Scientist: The target is the B1 protein-like from Battus philenor.

Target sequence: MLYFVVLLSMIAVAYGGTDGRPVVHLPKAVFEVINQAKVDCLKEKGLSDEIGEKFLKLDFTPDAGMKTFSYCLARKTNYCDDDGHFSDSFITLFGDHKSKDEIQKVVDKCNKIKKDTTTNTFFDVMVCFFKDTPVLVLP

Starting minibinder sequence: SEEEHMFKMLDVLKDNEDIFEEPKKEKMEKIIISIIEILEDFDDEELEDEKYRMIDIIRNVLSEKSDEKYYDLLRIMYNYLEMFEKEVNS

In silico complex, binder last:
Amino acid sequence: MLYFVVLLSMIAVAYGGTDGRPVVHLPKAVFEVINQAKVDCLKEKGLSDEIGEKFLKLDFTPDAGMKTFSYCLARKTNYCDDDGHFSDSFITLFGDHKSKDEIQKVVDKCNKIKKDTTTNTFFDVMVCFFKDTPVLVLP
Amino acid sequence: SEEEHMFKMLDVLKDNEDIFEEPKKEKMEKIIISIIEILEDFDDEELEDEKYRMIDIIRNVLSEKSDEKYYDLLRIMYNYLEMFEKEVNS
């Protein structure tokens, strides 16, 4: 795995594009839990490391592997519920942020999505959030 | 090597991790300059374009003279490089 290229991609997401949104950093303890869940989900689901790399740089392609990984990750961290929607635990990540009310509105909007499976539901909910959120969520 | 220079950058951040509790613009500036120097020393034919792209982005961040932009850069790098260390050592 080319760790350097992934680091470049994350920095480019934050600074190199037309996005312009402010960055919210995950607390260190939260990132460590998420990274362990990433490792566990890739192993348990028999998925390549490439899927984890794409997830870290917010490259959410709608293939079965990415959908399976994303839902596994969200369930292991308790950031989504049994219906494939963001849990209350997810919003508490932003509890001190000045844009929390805007973030909550985006979560509420995206949580209205429902698809044929919980895995498809969460994938669309997640993509909706990262597209519409007022902040980039990065490590 | 790629791994060697990734660890060098991580070591700089570990030696200065107090800036994540008490951010100081001048100290963060010095850290960012040190990271650029490590990247400039990185010689890899396959990653030459990526190296210069990263250096260009980081130099642009320096030119903004923004505490927030400095902090965001260093935080992203530190969190990712710690993940790199754990995965390489696992």
């Amino acid at each position: 795995m080319l760790y350097f290229v992934v680091l470049l991609s994350m920095i480019a997401v934050a600074y190199g594009g037309t996005d312009g949104r402010p960055v919210v950093h995950l607390p260190k303890a939260v990132f460590e839990v998420i990274n362990q869940a990433k490792v566990d989900c890739l192993k348990e689901k028999g998925l390549s490391d490439e899927i984890g790399e794409k997830f870290l740089k917010l490259d959410f392609t709608p293939d079965a592997g990415m959908k399976t990984f994303s839902y596994c990750l969200a369930r292991k961290t308790n950031y989504c519920d049994d219906d494939g929607h963001f849990s209350d635990s997810f919003i508490t990540l932003f509890g001190d942020h000045k844009s929390k009310d805007e973030i909550q509105k985006v979560v509420d909007k995206c949580n209205k999505i429902k698809k044929d499976t919980t895995t498809n539901t969460f994938f669309d909910v997640m993509v909706c959030f990262f597209k519409d959120t007022p902040v980039l969520v990065l490590p | 090597s790629e791994e060697e220079h990734m660890f060098k950058m991580l070591d700089v951040l570990k030696d200065n991790e107090d800036i994540f509790e008490e951010p100081k613009k001048e100290k963060m500036e010095k850290i960012i300059i040190s990271i650029i120097e490590i990247l400039e020393d990185f010689d890899d034919e396959e990653l030459e374009d990526e190296k210069y792209r990263m250096i260009d982005i980081i130099r642009n961040v320096l030119s903004e003279k923004s505490d927030e932009k400095y902090y965001d850069l260093l935080r992203i790098m530190y969190n990712y490089l710690e993940m790199f260390e754990k995965e390489v050592n696992s």

Colleague: Every structure and binding effect we discuss is computed rather than measured.

Scientist: The first round changes the binder by Lys24Asp + Ile57Leu + Arg75Lys + Met83Phe. What happens?

Colleague: Loop residue Lys24 has no lasting target contact. Ile57 in helix 3 touches target Ile11, Ala12 and Tyr15. In helix 4, Arg75 meets target His25, and Met83 meets target Phe31, Asn35 and Leu56. The modelled interface improves, making this design the reference. Leu57 gives up target Tyr15 and Phe83 gives up target Leu56, but the changed positions keep their other partners. Binder Glu87 loses its salt bridge to target Lys38. Aromatic packing against target Phe31 may contribute, though no change can be credited alone.

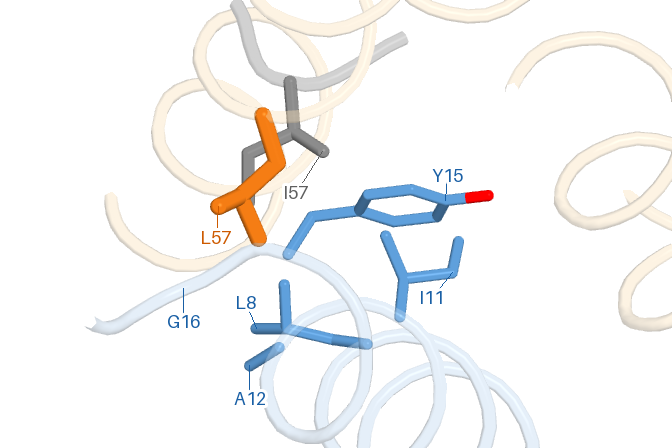
Ile57Leu, with the old side chain gray, the new one orange, and target residues including Ile11, Ala12 and Tyr15 blue. The close-ups each come from a single predicted structure, whose polar contacts are dashed; some don't hold up in repeat predictions, and the text doesn't count them.

Scientist: What about Met6Gln, in helix 1?

Colleague: Met6 lies against target Tyr3 and Phe4. The change is expected to hurt, so the reference stands. Gln6 retains only Phe4, which suggests that a polar amide covers these rings less well than methionine.

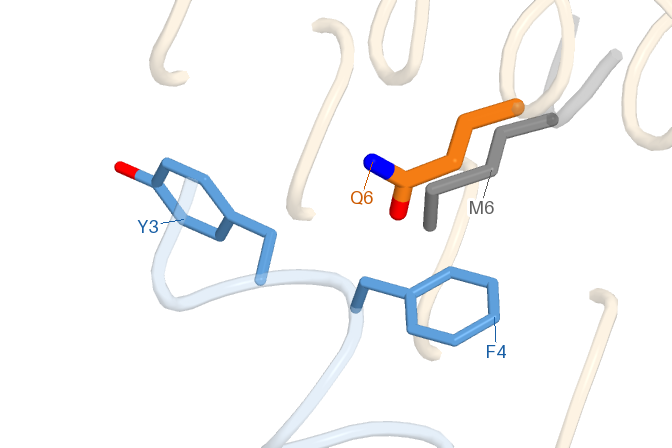
Met6Gln beside target Tyr3 and Phe4.

Scientist: How does Glu2Val + Arg53Ile + Ile76Gln + Tyr78Glu fare?

Colleague: Glu2 in helix 1 touches target Phe4 and hydrogen-bonds to its backbone, while Arg53 in helix 3 touches target Leu8. In helix 4, Ile76 meets target His25 and Leu138, and Tyr78 has no regular target partner. The modelled interface deteriorates sharply, and the binder can no longer be placed reliably. Putting polar glutamine against target Leu138 is one possible cause among several.

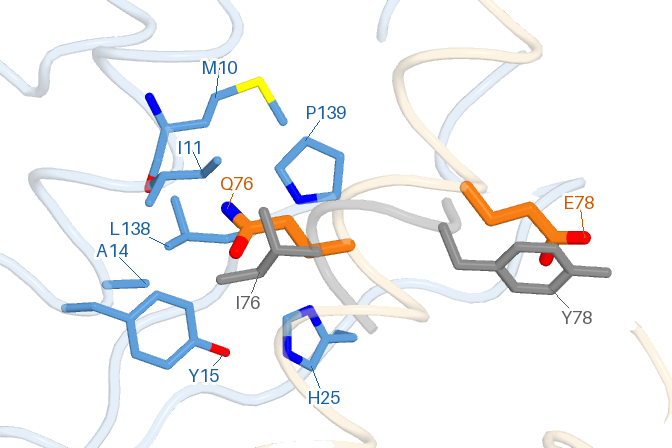
Ile76Gln + Tyr78Glu, with target residues including His25, Leu138 and Pro139.

Scientist: And Leu73Asp + Lys75Gln + Ile76Phe + Phe84Tyr, all in helix 4?

Colleague: Leu73 touches target Ile11 and Tyr15, and its backbone hydrogen-bonds to that tyrosine. Lys75 meets target His25, Ile76 target His25 and Leu138, and Phe84 target Tyr3. This set is expected to hurt badly, and no dependable arrangement emerges. A charged aspartate beside hydrophobic target Ile11 is a plausible culprit, but its effect is not isolated.

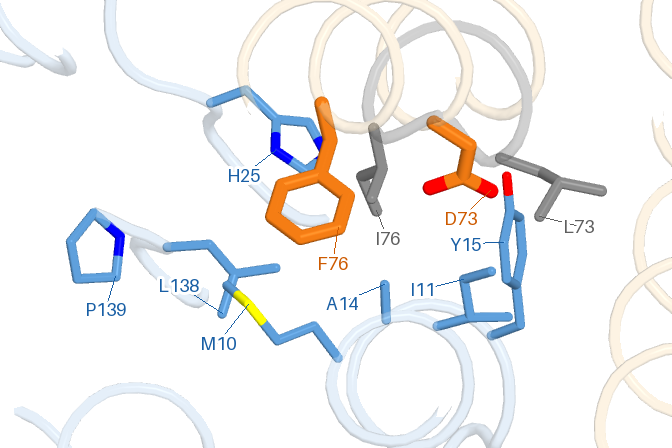
Leu73Asp + Ile76Phe, with target residues including Ile11, Tyr15, His25 and Leu138.

Scientist: What does Glu50Val do in helix 3?

Colleague: Glu50 rests against target Phe4 and Leu8. With valine, the modelled interface deteriorates greatly, leaving the docking uncertain. Hydrophobic neighbors do not guarantee that a hydrophobic replacement fits. Valine is shorter, branches near the backbone and favors helices less, any of which might matter.

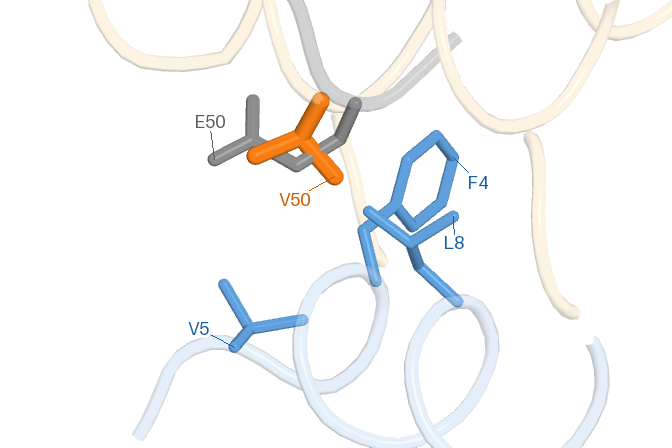
Glu50Val near target Phe4, Val5 and Leu8.

Scientist: Next is Arg53Tyr, in the same helix.

Colleague: Arg53 contacts target Leu8. This change is expected to help and joins the reference. Tyr53 keeps that contact and adds target Ala12, one helical turn along. Its broad ring probably covers this nonpolar patch better than arginine's flexible, charged chain.

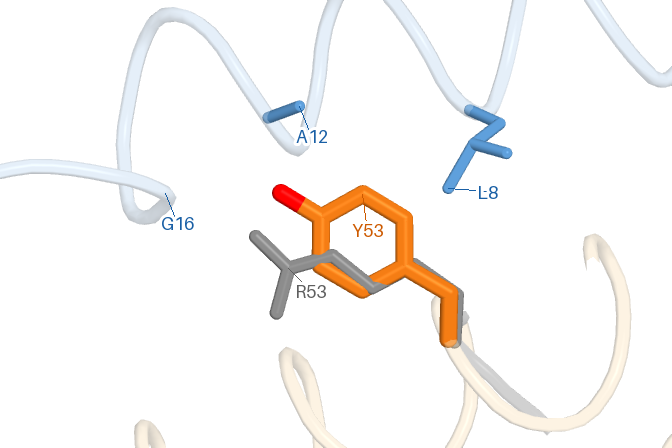
Arg53Tyr with target Leu8, Ala12 and Gly16.

Scientist: What follows from Asp72Glu, in helix 4?

Colleague: Asp72 sits against a target strand, touching Val23 and His25 and hydrogen-bonding to both, to Val23 through its backbone. The modelled interface deteriorates severely, with no trustworthy placement of the binder. Since the charge is unchanged, the extra methylene may push the carboxylate out of position for those bonds.

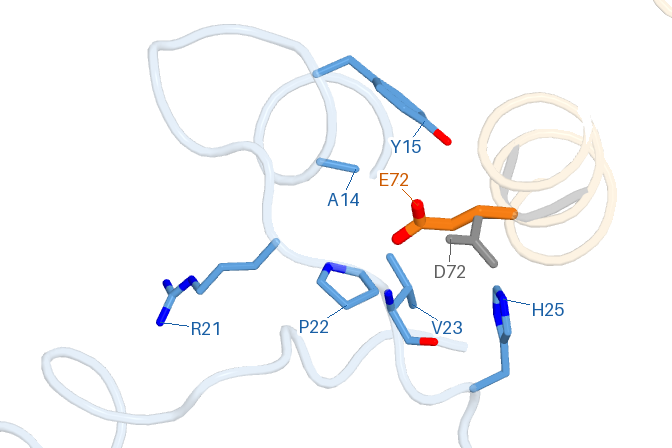
Asp72Glu laid onto the earlier design's pose, with target residues including Val23 and His25.

Scientist: How about Glu37Asp + Tyr53Arg + Lys75Arg + Glu87Asp?

Colleague: Glu37 in helix 2 makes no persistent target contact. Tyr53 covers target Leu8 and Ala12, Lys75 meets target His25, and Glu87, late in helix 4, meets target Tyr3. Together the changes are expected to hurt greatly. Arg53 loses target Ala12, Arg75 keeps its partner, and Asp37 still has none. Asp87 adds a hydrogen bond to target Tyr3, which binder Val88 now touches too. Undoing the helpful tyrosine probably accounts for part of the loss.

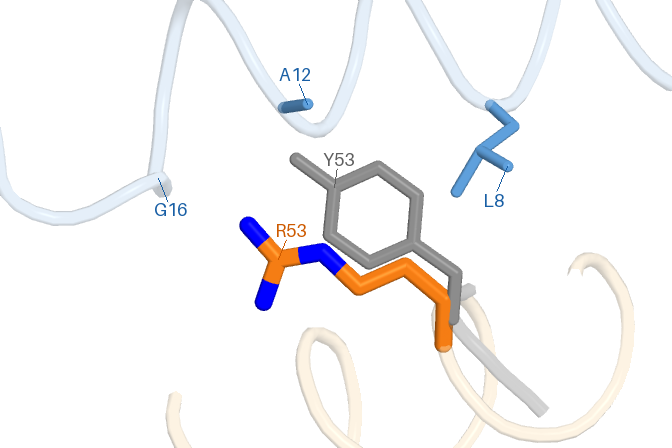
Tyr53Arg with target Leu8, Ala12 and Gly16.

Scientist: What is the prediction for Glu64Lys, in helix 3?

Colleague: Glu64 has no stable contact with the target. The modelled interface improves, and Lys64 is carried forward. It has no such contact either, although binder Lys69 gains a hydrogen bond to the backbone of target Gly20, and binder Phe83 reaches target Glu32. The charge reversal may act indirectly, but the contacts do not show how.

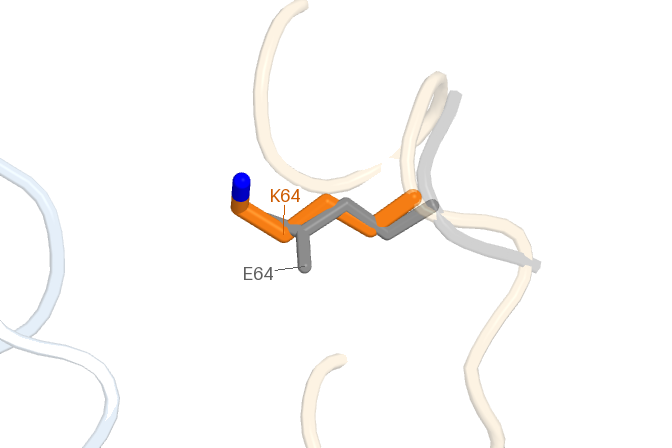
Glu64Lys, with no target residue close enough to be drawn.

Scientist: And Glu87Phe?

Colleague: Glu87 leans on target Tyr3. Phenylalanine is expected to hurt considerably. It still touches that tyrosine, but binder Tyr80 loses target Phe31, and binder Phe83 and Lys86 lose their packing against target Glu32. The bulky ring may shift this end of helix 4.

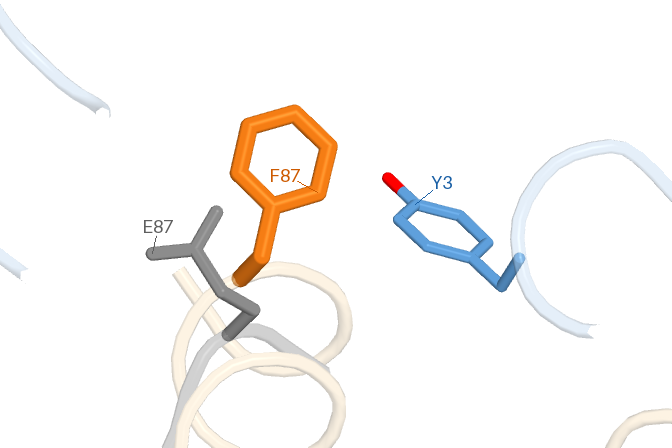
Glu87Phe beside target Tyr3.

Scientist: What about Glu87Ala at the same site?

Colleague: Starting again from glutamate against target Tyr3, the modelled interface deteriorates, though less than with phenylalanine. Ala87 keeps the contact, so the contacts alone do not explain it. Both results would fit a preference for a polar side chain here.

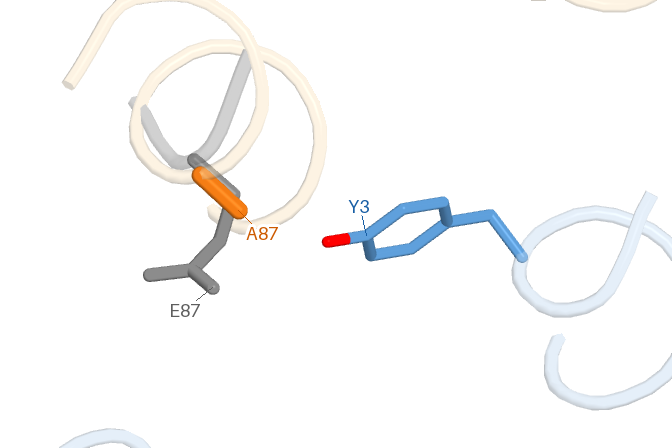
Glu87Ala beside target Tyr3.

Scientist: How does Met77Asn turn out, in helix 4?

Colleague: Met77 nestles against target Leu7 and Ile11. The change is expected to hurt a great deal. Asn77 holds no lasting target contact, and binder Glu50 loses target Phe4. Asparagine is probably too short and polar for this hydrophobic face.

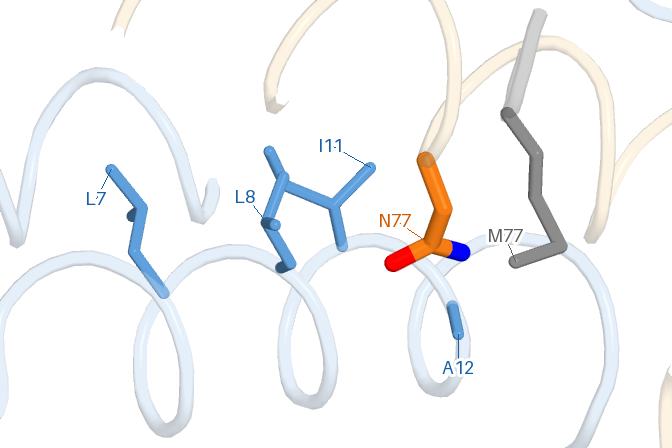
Met77Asn with target Leu7, Leu8, Ile11 and Ala12.

Scientist: Now consider Leu39Ile + Phe42Tyr + Leu47Met + Tyr53Phe.

Colleague: Leu39 in helix 2 and loop residues Phe42 and Leu47 gather around target Phe4, while Tyr53 spans target Leu8 and Ala12. The modelled interface deteriorates markedly. Ile39 only grazes target Phe4, Tyr42 disengages, Met47 moves to target Val5, and Phe53 retains only target Leu8. Among other shifts, binder Glu50 also leaves target Phe4. Loosening the pocket around that ring seems a likely cause, though the changes cannot be separated.

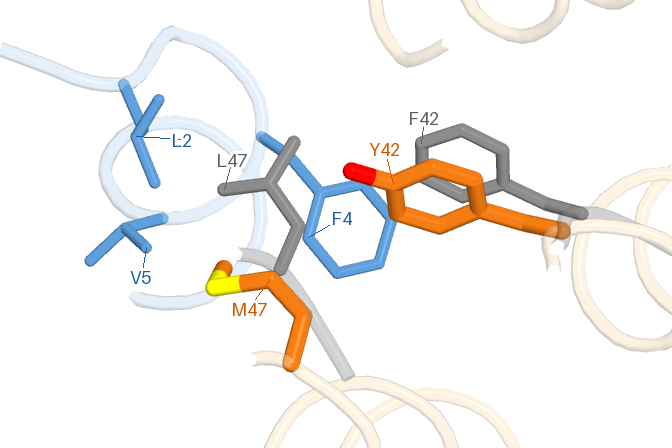
Phe42Tyr + Leu47Met with target Leu2, Phe4 and Val5.

Scientist: What does Asp72Thr give?

Colleague: Asp72 holds its hydrogen bonds to target His25 and the backbone of target Val23. Threonine is expected to hurt severely, and the complex has no reliable geometry. Taken with the glutamate result, this suggests that the site needs both aspartate's carboxylate and its particular reach.

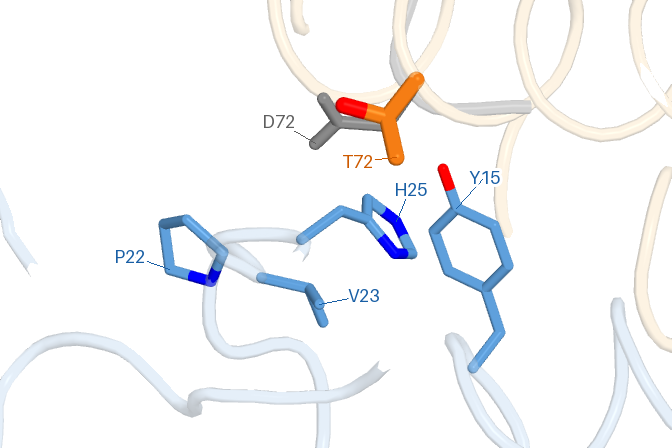
Asp72Thr with target Tyr15, Pro22, Val23 and His25.

Scientist: And Lys51Phe, in helix 3?

Colleague: Lys51 only brushes target Phe4. The modelled interface improves, so Phe51 enters the reference. It settles against that ring, and binder Leu81 picks up target Leu7. In exchange, binder Phe42 and Leu47 leave target Phe4, and binder Glu2 loses its hydrogen bond there. Direct aromatic packing seems to outweigh those losses.

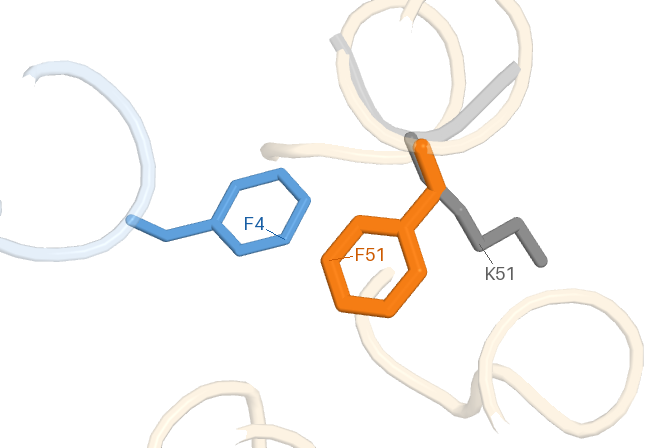
Lys51Phe beside target Phe4.

Scientist: What happens with Phe84Trp, in helix 4?

Colleague: Phe84 contacts target Tyr3. This change is expected to hurt substantially. Trp84 keeps the contact, and binder Glu2 gains hydrogen bonds to the backbone of target Met1 and Phe4. However, binder Leu47, Glu50 and Tyr53 lose target Leu2, Phe4 and Ala12, respectively. The larger ring may alter how the target helix sits.

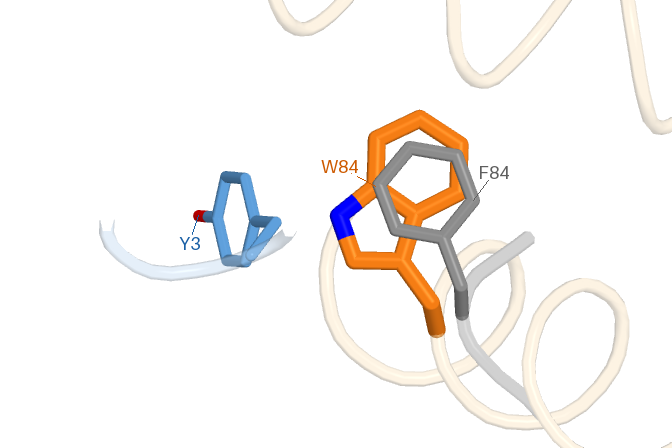
Phe84Trp beside target Tyr3.

Scientist: How about Asn79Asp, in the same helix?

Colleague: Asn79 touches target Lys28 and Pro139. The modelled interface deteriorates drastically, and no convincing placement remains. A negative charge might seem to suit the lysine, but Pro139 ends the target chain, and its terminal carboxylate could repel aspartate. That explanation is tentative.

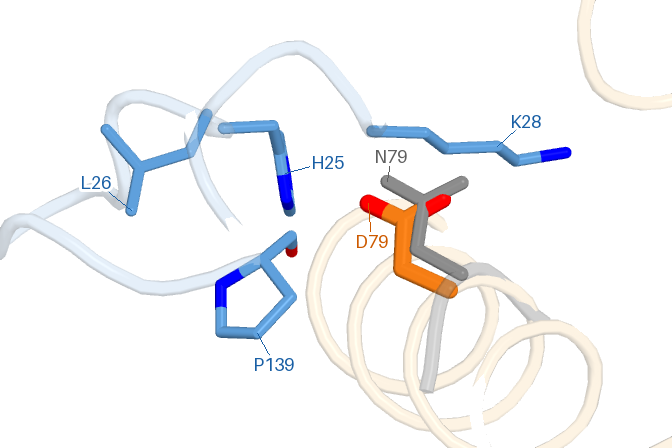
Asn79Asp laid onto the earlier design's pose, with target His25, Leu26, Lys28 and Pro139.

Scientist: What comes of Phe83Val?

Colleague: Phe83 lies across target Phe31, Glu32 and Asn35. Valine is expected to hurt heavily, although it keeps the same partners. Binder Glu2 gains hydrogen bonds, but binder Leu47, Tyr53 and Lys69 lose their links to target Leu2, Ala12 and Gly20, respectively. Perhaps the small, branched side chain fills the space poorly and lets the binder shift.

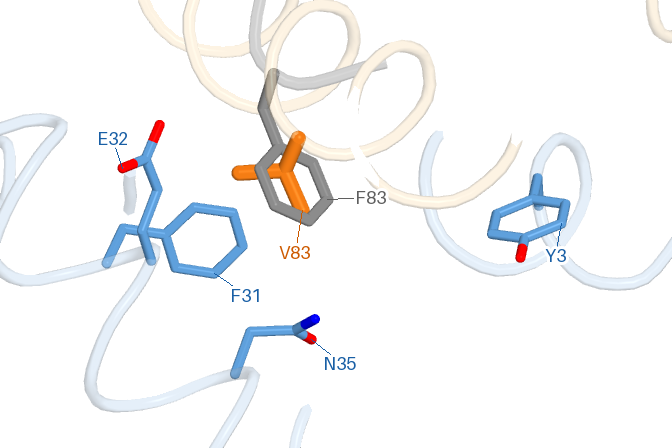
Phe83Val with target Tyr3, Phe31, Glu32 and Asn35.

Scientist: And Val61Ser, in helix 3?

Colleague: Val61 rests on target Tyr15. Here the modelled interface deteriorates steeply. Ser61 still touches the ring, and gains elsewhere include binder Ile76 meeting target Val23 and His25. But binder Leu47, Tyr53 and Phe83 lose target Leu2, Ala12 and Glu32, respectively. Serine probably offers the tyrosine too little nonpolar surface.

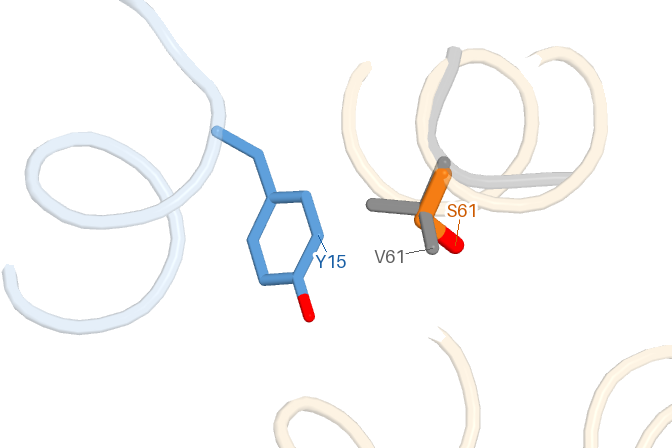
Val61Ser beside target Tyr15.

Scientist: Which design comes out best overall?

Colleague: The one carrying Lys24Asp + Lys51Phe + Arg53Tyr + Ile57Leu + Glu64Lys + Arg75Lys + Met83Phe. Its modelled interface is much improved over the start and is predicted with confidence.

Final sequence: SEEEHMFKMLDVLKDNEDIFEEPDKEKMEKIIISIIEILEDFDDEELEDEFYYMIDLIRNVLSKKSDEKYYDLLKIMYNYLEFFEKEVNS

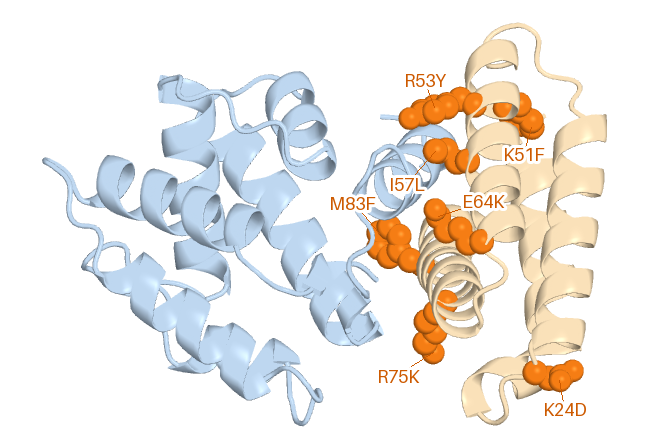
The whole final complex, with the target pale blue, the binder pale orange, and side chains that differ from the start as orange spheres.

Scientist: So what does this target want from a binder?

Colleague: The predictions favor hydrophobic cover along the target's first helix, especially Tyr3, Phe4, Leu7, Leu8, Ile11, Ala12 and Tyr15. Single changes support aromatic rings at binder positions 51 and 53, a long nonpolar side chain at 77, valine over serine at 61, and phenylalanine over tryptophan at 84. Methionine is preferred to glutamine at 6. Binder Met54, Leu73 and Tyr80 also line this surface, though none is changed on its own.

Elsewhere, the predictions favor binder Asp72 for hydrogen bonds to the target strand, neutral Asn79 near the target's chain end, and Phe83 against target Phe31. Binder Glu82 and Lys86 form salt bridges with target Lys28 and Glu32, whose importance is untested. Glutamate is the best option tried at binder positions 50 and 87, and Lys64 is favored without direct contact.

The predictions argue against putting small polar residues into the hydrophobic face, altering the length or charge of binder Asp72, adding negative charge at 79, shrinking 83, or enlarging 84 and 87. They also warn against judging a change by its nearest contact, since a replacement can keep its partner while packing elsewhere is lost.